A nanobody against an Aliiroseovarius sulfotransferase domain-containing protein

The surface this nanobody covers is mostly helical, with small and hydrophobic side chains lying among charged ones. It belongs to a sulfotransferase domain-containing protein from Aliiroseovarius, and our sequence may be just one domain of it. Every structure and binding effect here is predicted by computer, not measured at the bench.

The target: MKAVLKSLGNRLQRSSSVTQIEGPVHIIASPYKTGSTSVGKSLIALGVGHREMQHDGALLKATKPAARRYRKQLAGARDFRAFEAAKKDKVLEQFKPLVAKAARYDIFHDAPMGHTHLHPFIRKIIAPEARFIWVNRDPEGWLESVRKWETSHPEIYRYQGLWKTDPDARIANRLAFWKRHHEAFLALADTFPDHCVELQWSDLKSYSALATFYGVDEPKDAFPHTNAAKS

The starting binder: QVQLVESGGGLVQAGGSLRLSCAASGSISNVLRMGWYRQAPGKQRELVAAIYILDIIEYADSVKGRFTISRDNAKNTVYLQMNSLKPGDTAVYYCNLLTEIGFKVQKYWGQGTQVTVSS

Here is the predicted structure of the unmutated complex.
């Protein structure tokens, strides 16, 4: 029995020679402090996601240079279709090791995969069936959460450079980050509307919006927040 | 570079109003925040009001309900409407601008404009 089930499982996931992740991955594209933990738990409870990335330094270190290489290759292309036709196989081969690292998970949030300015790279190179989730939060509430988190994690200031001692510059930088990433998400959603969903903060009170987006039944259990809505 | 030109300061009686303006000119890109700070003699410079991108606004507690910050993006100008002025509002008011150039925040200050509130 176990050997037969293992054999069937192996048919679903082939070797590390796969150049892209074939099944859907779920990317929480909105910045941290927008309810990504609740969304990740909901994806698991809905049965659409299975393994959420925690901190993965190796994936982070691999992704940034790979995205830079991809952007440089795009800058040389006349248009996206010509680039894809002319160099697709060579481009995909370059990124096999990154794809192997990413394939250990199917739910991503925050850096590196949740950074929306990388999303054309993710769909084109890593996971063509990726789904992207953006959670809108009121900017003032979000900013308050970010301030609290950064105050309790001073090591972050060490890595962020010139504004580490100027809280107004830090806030401005975070708002610029939000704006850039939301604009990139909206552009992606314009191109791939069936693979992108924009939720409101209030939608995190139940499974309803995500269940609809994924076309699945809601679980019986209450949403993982303390304020789960009754049905 | 970037230059900040402040106007609208002066002498006013307690209970009166003033409107400060600050126009930013030069090579301005990606305005992230415009704001007003003030410094009274012998005191530290303190935030009065600021307006960020996405229309996030902050006020010092001491001015909430009396002061209103606003901006005109076409003119890169920020305004501070100061109503119900008190002698404790007497200070030099400084315009502040934060911009972004290549992931780095740049900070600029105006020369300051004196606001004096007499009893």
């Amino acid at each position: 029995m176990k050997a037969v089930l293992k054999s069937l499982g192996n048919r679903l996931q082939r070797s590390s020679s796969v150049t892209q992740i074939e099944g859907p991955v779920h990317i929480i594209a909105s910045p941290y402090k927008t309810g990504s933990t609740s969304v990740g738990k909901s994806l698991i409870a809905l049965g659409v996601g299975h393994r959420e990335m925690q901190h993965d330094g190796a994936l982070l270190k691999a992704t940034k240079p790979a995205a830079r290489r991809y952007r440089k290759q795009l800058a040389g292309a006349r248009d996206f279709r010509a680039f894809e036709a002319a160099k697709k196989d060579k481009v995909l081969e370059q990124f096999k090791p990154l794809v192997a690292k990413a394939a250990r998970y199917d739910i991503f949030h925050d850096a590196p995969m949740g950074h929306t300015h990388l999303h054309p790279f993710i769909r084109k190179i890593i996971a063509p069936e990726a789904r992207f989730i953006w959670v809108n939060r009121d900017p003032e509430g979000w900013l308050e959460s970010v301030r609290k988190w950064e105050t309790s994690h001073p090591e972050i200031y060490r890595y962020q450079g010139l504004w580490k001692t100027d809280p107004d510059a830090r806030i401005a930088n975070r708002l610029a980050f939000w704006k850039r990433h939301h604009e990139a998400f909206l552009a992606l959603a314009d191109t791939f509307p069936d693979h992108c969903v924009e939720l409101q903060w209030s939608d995190l009170k139940s499974y309803s919006a995500l269940a609809t987006f994924y076309g699945v039944d809601e679980p019986k259990d209450a949403f993982p927040h303390t304020n789960a809505a009754k049905s | 570079q970037v230059q900040l030109v402040e106007s609208g300061g002066g002498l006013v009686q307690a209970g009166g109003s003033l409107r400060l303006s600050c126009a930013a000119s030069g090579s301005i890109s990606n305005v992230l925040r415009m704001g007003w700070y003030r410094q009274a003699p012998g005191k530290q410079r303190e935030l009065v009001a600021a307006i960020y991108i996405l229309d996030i606004i902050e006020y010092a507690d001491s001015v909430k309900g009396r002061f209103t910050i606003s901006r005109d993006n076409a003119k890169n100008t920020v305004y501070l409407q100061m109503n119900s002025l008190k002698p404790g509002d007497t200070a030099v008011y400084y315009c502040n601008l934060l911009t972004e150039i290549g992931f780095k925040v740049q900070k600029y200050w105006g020369q300051g404009t004196q606001v004096t509130v007499s009893s």

Numbering runs sequentially along each chain, with no antibody scheme. The binder lies along the target's helix from Asp168 to Arg180, and also reaches Asp166 in the adjoining loop and Pro139 and Glu140 on another helix. We compare each variant with the working design, the best one so far.

We begin with I56W in the binder's CDR2, which is expected to leave affinity about the same. Isoleucine rests against the target's Pro139, Glu140 and Leu175; tryptophan trades Glu140 for Ile171, and the binder's Glu58 loses its salt bridge to target Arg147. There seems to be room for the ring but no net benefit, so isoleucine stays.

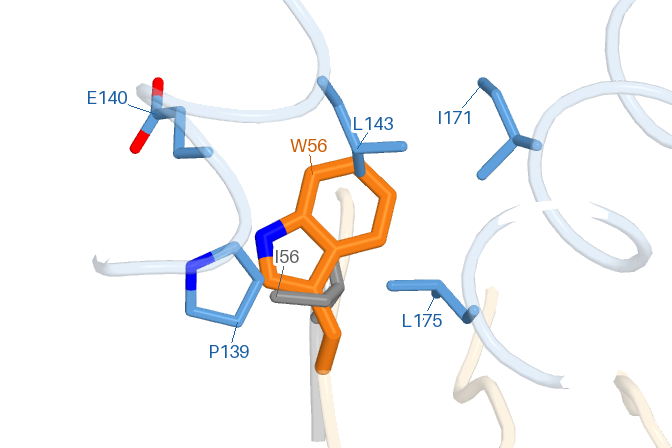
I56W near target Pro139, Ile171 and Leu175, with the old side chain gray, the new one orange and target residues blue. Each close-up shows one of several predicted models, with close polar atoms joined by dashes; the text follows the consensus of the predictions, so the two can differ.

For L98R, in CDR3, the model expects binding to fall sharply. Leucine packs against the target's Asp168, so a positive charge might look attractive, yet no reliable pose emerges. Perhaps arginine crowds the binder's Arg33, which already pairs with that aspartate.

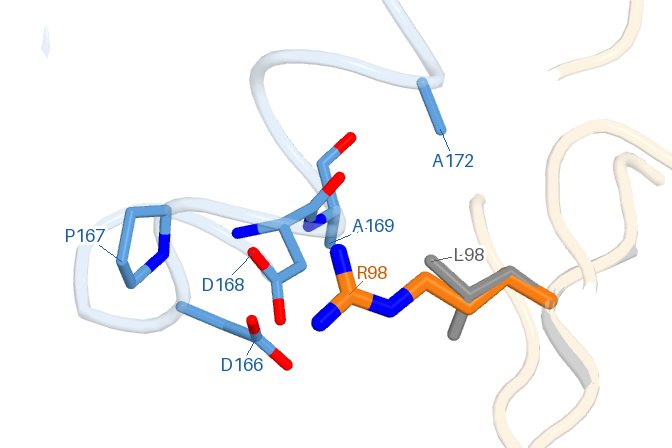
L98R laid onto the working design's pose, near target Asp166, Asp168 and Ala169.

With E100R, also in CDR3, predicted binding is far below the working design's. The glutamate forms a salt bridge with the target's Arg180. Reversing it would bring like charges together, which probably explains why the model cannot place this variant with confidence.

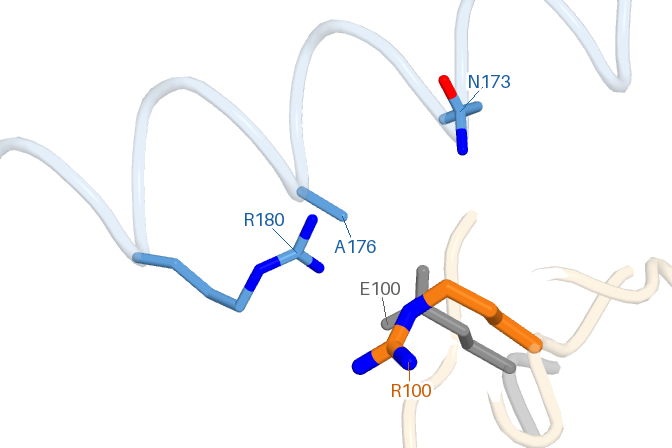
E100R laid onto the working design's pose, near target Ala176 and Arg180.

K107E, further along CDR3, is expected to lower affinity greatly. Lysine pairs with the target's Asp166, where glutamate would presumably be repelled. Again the pose is uncertain.

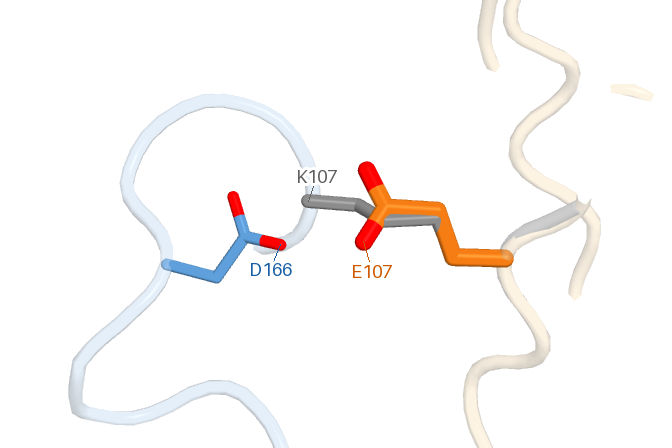
K107E laid onto the working design's pose, beside target Asp166.

For Y52I, in CDR2, the model expects a steep drop in binding. Tyrosine covers the target's Ile171, Ala172 and Leu175, a hydrophobic patch on the helix. Isoleucine yields no trustworthy complex, suggesting that hydrophobic character alone cannot replace tyrosine's shape and reach.

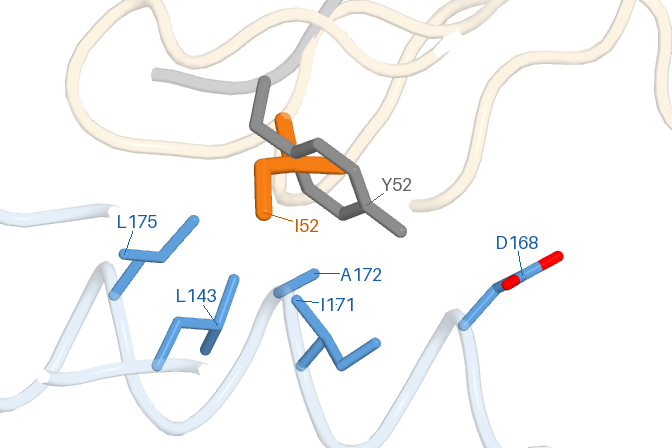
Y52I laid onto the working design's pose, near target Ile171, Ala172 and Leu175.

R33E, in CDR1, puts predicted binding far down. Arginine both leans on the target's Asp168 and forms a salt bridge with it. Glutamate gives no dependable pose, plausibly because it sets acid against acid. We still hold the starting sequence.

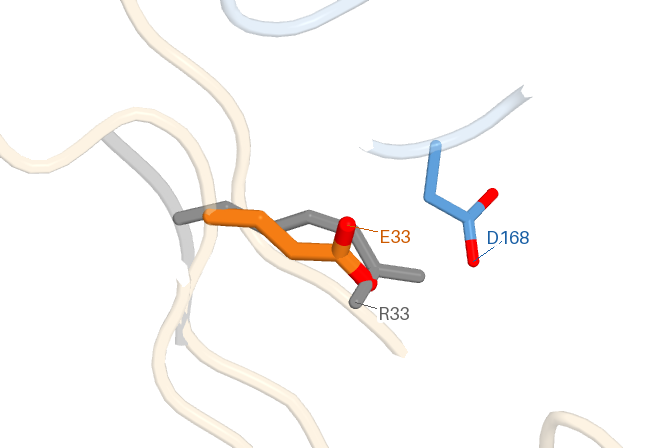
R33E laid onto the working design's pose, beside target Asp168.

Returning to CDR3, L98M is expected to raise affinity. Methionine keeps leucine's contact with the target's Asp168 and extends to Ala169. Elsewhere, the binder's Tyr52 gains a hydrogen bond to Asp168, while its Glu58 loses the bridge to Arg147. A flexible, unbranched, uncharged chain may let this region settle more closely. L98M enters the working design.

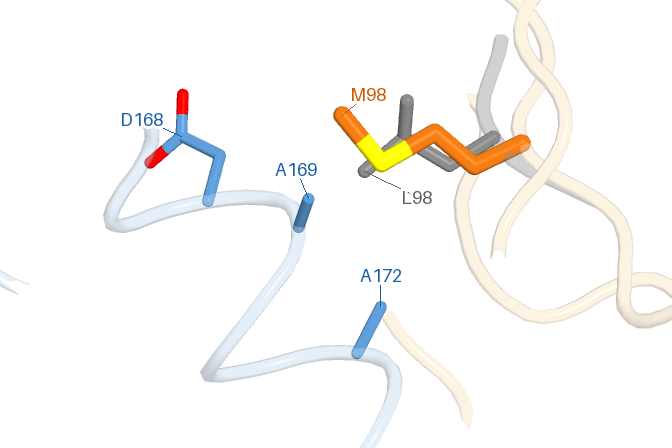
L98M near target Asp168, Ala169 and Ala172.

For I56T, the model expects binding to hold. In the updated design, isoleucine touches the target's Pro139 and Leu175. The smaller, polar threonine meets Glu140 instead, and the binder's Leu54 picks up target Lys179. These exchanges may roughly cancel, and we keep isoleucine.

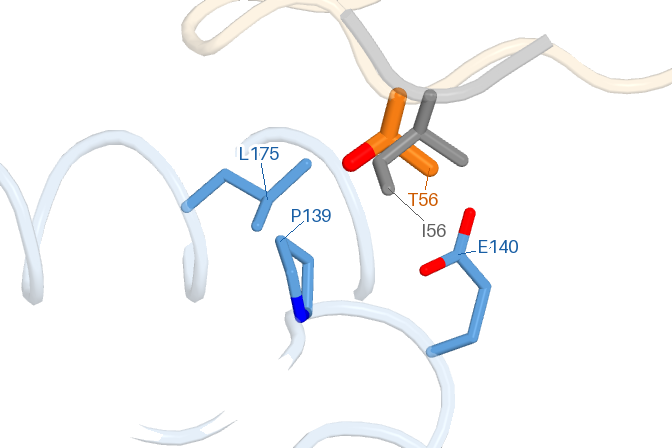
I56T near target Pro139, Glu140 and Leu175.

K107E comes up again, now alongside Met98, and predicted binding is far below the working design's. Lysine's bridge to the target's Asp166 is given up, and no convincing pose is found. The gain from methionine apparently cannot offset this charge reversal.

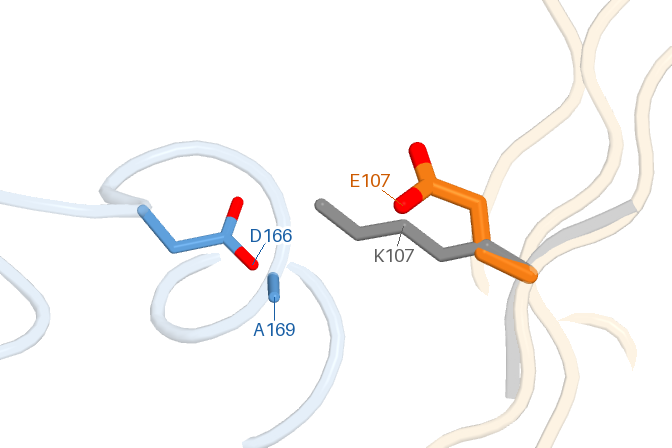
K107E laid onto the working design's pose, near target Asp166 and Ala169.

Y52F is expected to lower affinity substantially. The ring still covers the target's Ile171, Ala172 and Leu175, but without the hydroxyl there is no hydrogen bond to Asp168. The pose shifts, and the binder's Leu54 leaves target Trp178. So small a chemical difference suggests that the hydroxyl helps hold the binder in register.

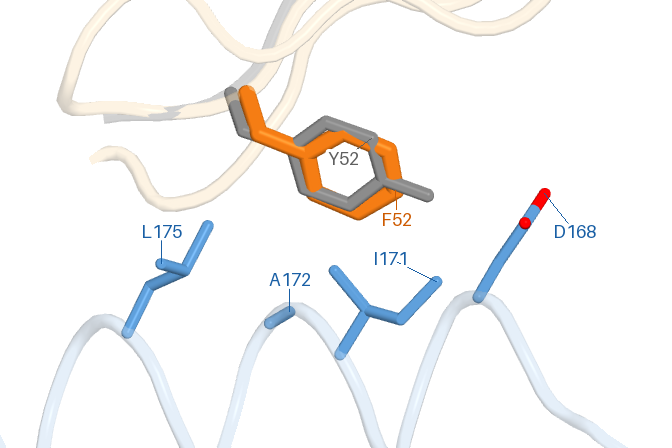
Y52F near target Asp168, Ile171, Ala172 and Leu175.

For Y52L, the model expects binding to fall a long way. Tyrosine's hydrogen bond and packing both disappear: the binder adopts a different pose, in which leucine has no consistent contact with the target. Like isoleucine, it offers neither ring nor hydroxyl, the likely reason.

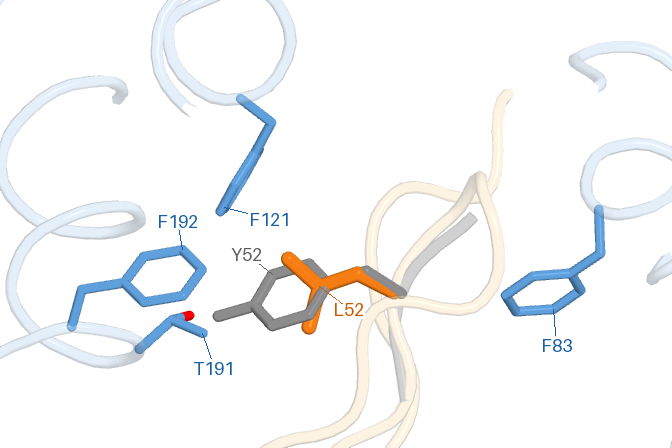
Y52L near target Phe83, Phe121 and Phe192, with the old binder laid onto the variant's pose.

With I53D, next door in CDR2, predicted binding is down. Isoleucine lies against the target's Leu175, Ala176 and Lys179, whereas aspartate makes only a salt bridge to Lys179. That ion pair seems not to repay the lost packing, so isoleucine remains.

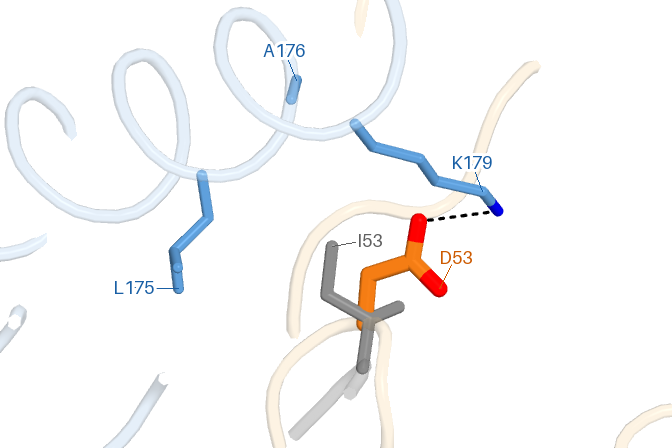
I53D near target Leu175, Ala176 and Lys179.

E100T is expected to weaken affinity greatly. The bridge to the target's Arg180 vanishes, and threonine finds no lasting partner. As the pose moves, the binder's Leu32 leaves Ala176, its Tyr37 loses a hydrogen bond to Asp168, and its Phe103 comes off Arg180. Since a neutral residue also costs so much, the salt bridge itself probably matters, beyond simply avoiding repulsion.

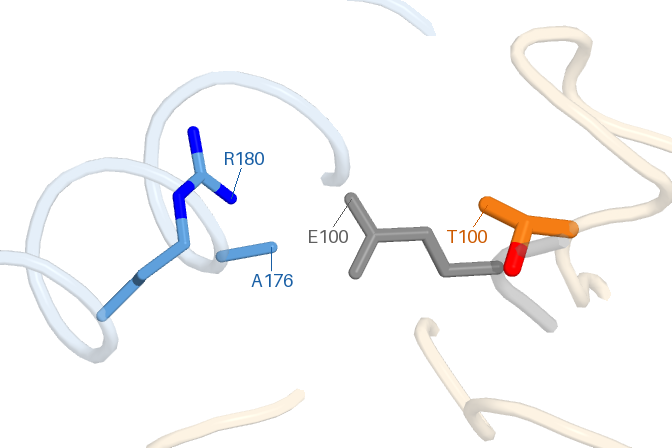
E100T near target Ala176 and Arg180.

For Y52R, the model expects much weaker binding. Arginine could in principle pair with the target's Asp168, tyrosine's hydrogen-bond partner, but no credible pose results. It would also put a charge over hydrophobic Ile171 and Leu175. Every substitution here fits the idea that the site needs ring and hydroxyl together.

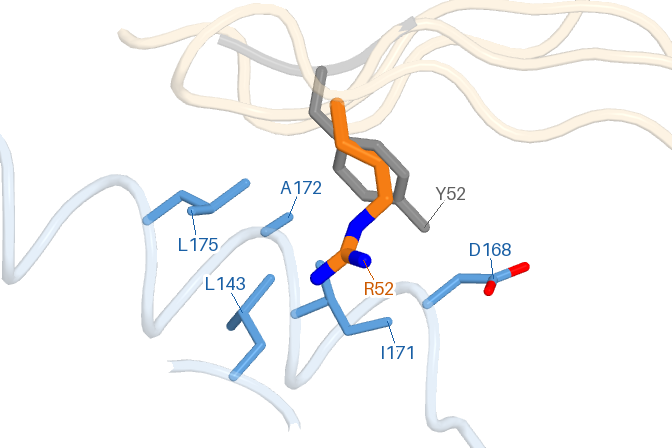
Y52R laid onto the working design's pose, near target Asp168, Ile171 and Leu175.

With I56V, predicted binding is up on the working design. Valine is one carbon shorter than isoleucine and touches the same target residues, Pro139 and Leu175. The contacts do not explain the gain, particularly as both tryptophan and threonine made little difference here. We carry I56V forward.

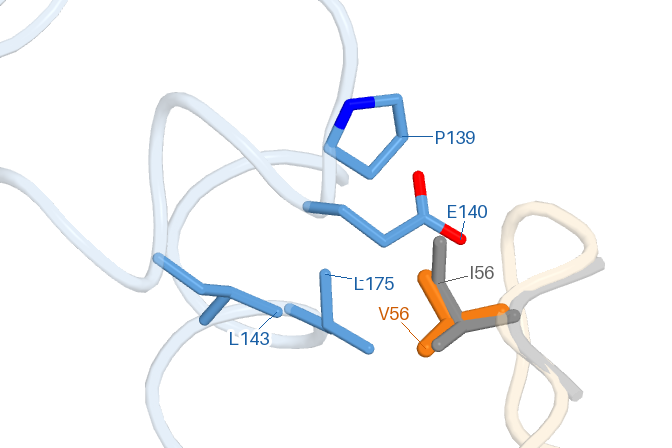
I56V near target Pro139, Glu140 and Leu175.

M98Y is expected to lower affinity sharply. Tyrosine keeps methionine's contacts with the target's Asp168 and Ala169, and adds packing and a hydrogen bond to Asp166. The binder's Glu58 even regains its bridge to Arg147. These contacts do not account for the loss, though a rigid, bulky ring may strain the fit. Methionine stays.

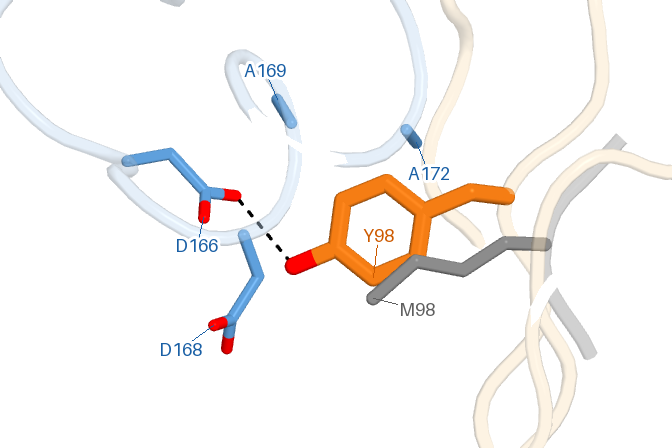
M98Y near target Asp166, Asp168 and Ala169.

The best design overall therefore carries L98M and I56V. It is predicted to bind far better than the starting nanobody, and its interface is modelled with confidence.

Its sequence: QVQLVESGGGLVQAGGSLRLSCAASGSISNVLRMGWYRQAPGKQRELVAAIYILDVIEYADSVKGRFTISRDNAKNTVYLQMNSLKPGDTAVYYCNLMTEIGFKVQKYWGQGTQVTVSS

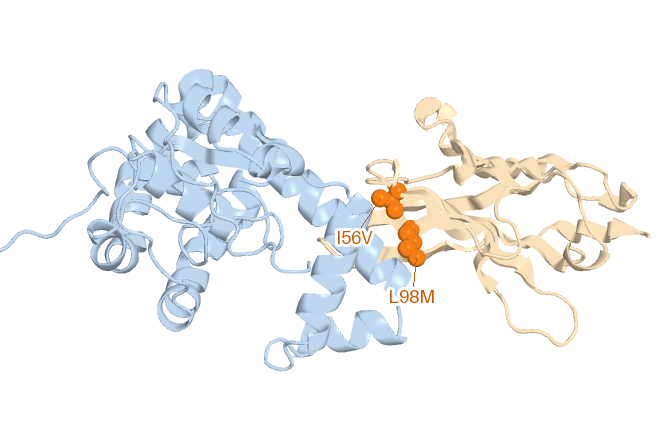
The whole final complex, with the target pale blue, the binder pale orange and the changed side chains, Val56 and Met98, as orange spheres.

So what does this target want from a binder? The predictions favor matching its charges along the helix and adjoining loop: binder Lys107 against Asp166, Arg33 against Asp168, and Glu100 against Arg180. The target's Asp168 looks like the hub, since it also accepts hydrogen bonds from the binder's Tyr37 and Tyr52. At position 52 they favor tyrosine over everything else tried, with its ring on the target's Ile171, Ala172 and Leu175.

Around those anchors, the predictions favor hydrophobic side chains of modest size: isoleucine at binder position 53, flexible methionine at 98, and valine at the tolerant position 56. The binder's Leu32, Leu54, Phe103 and Val105 add packing, but remain untested. The changes to avoid are reversing any of those paired charges, removing the acid at 100 or the hydroxyl at 52, putting arginine or tyrosine at 98, and trading the packing at 53 for a salt bridge. On this surface, an added polar contact does not by itself mean stronger predicted binding.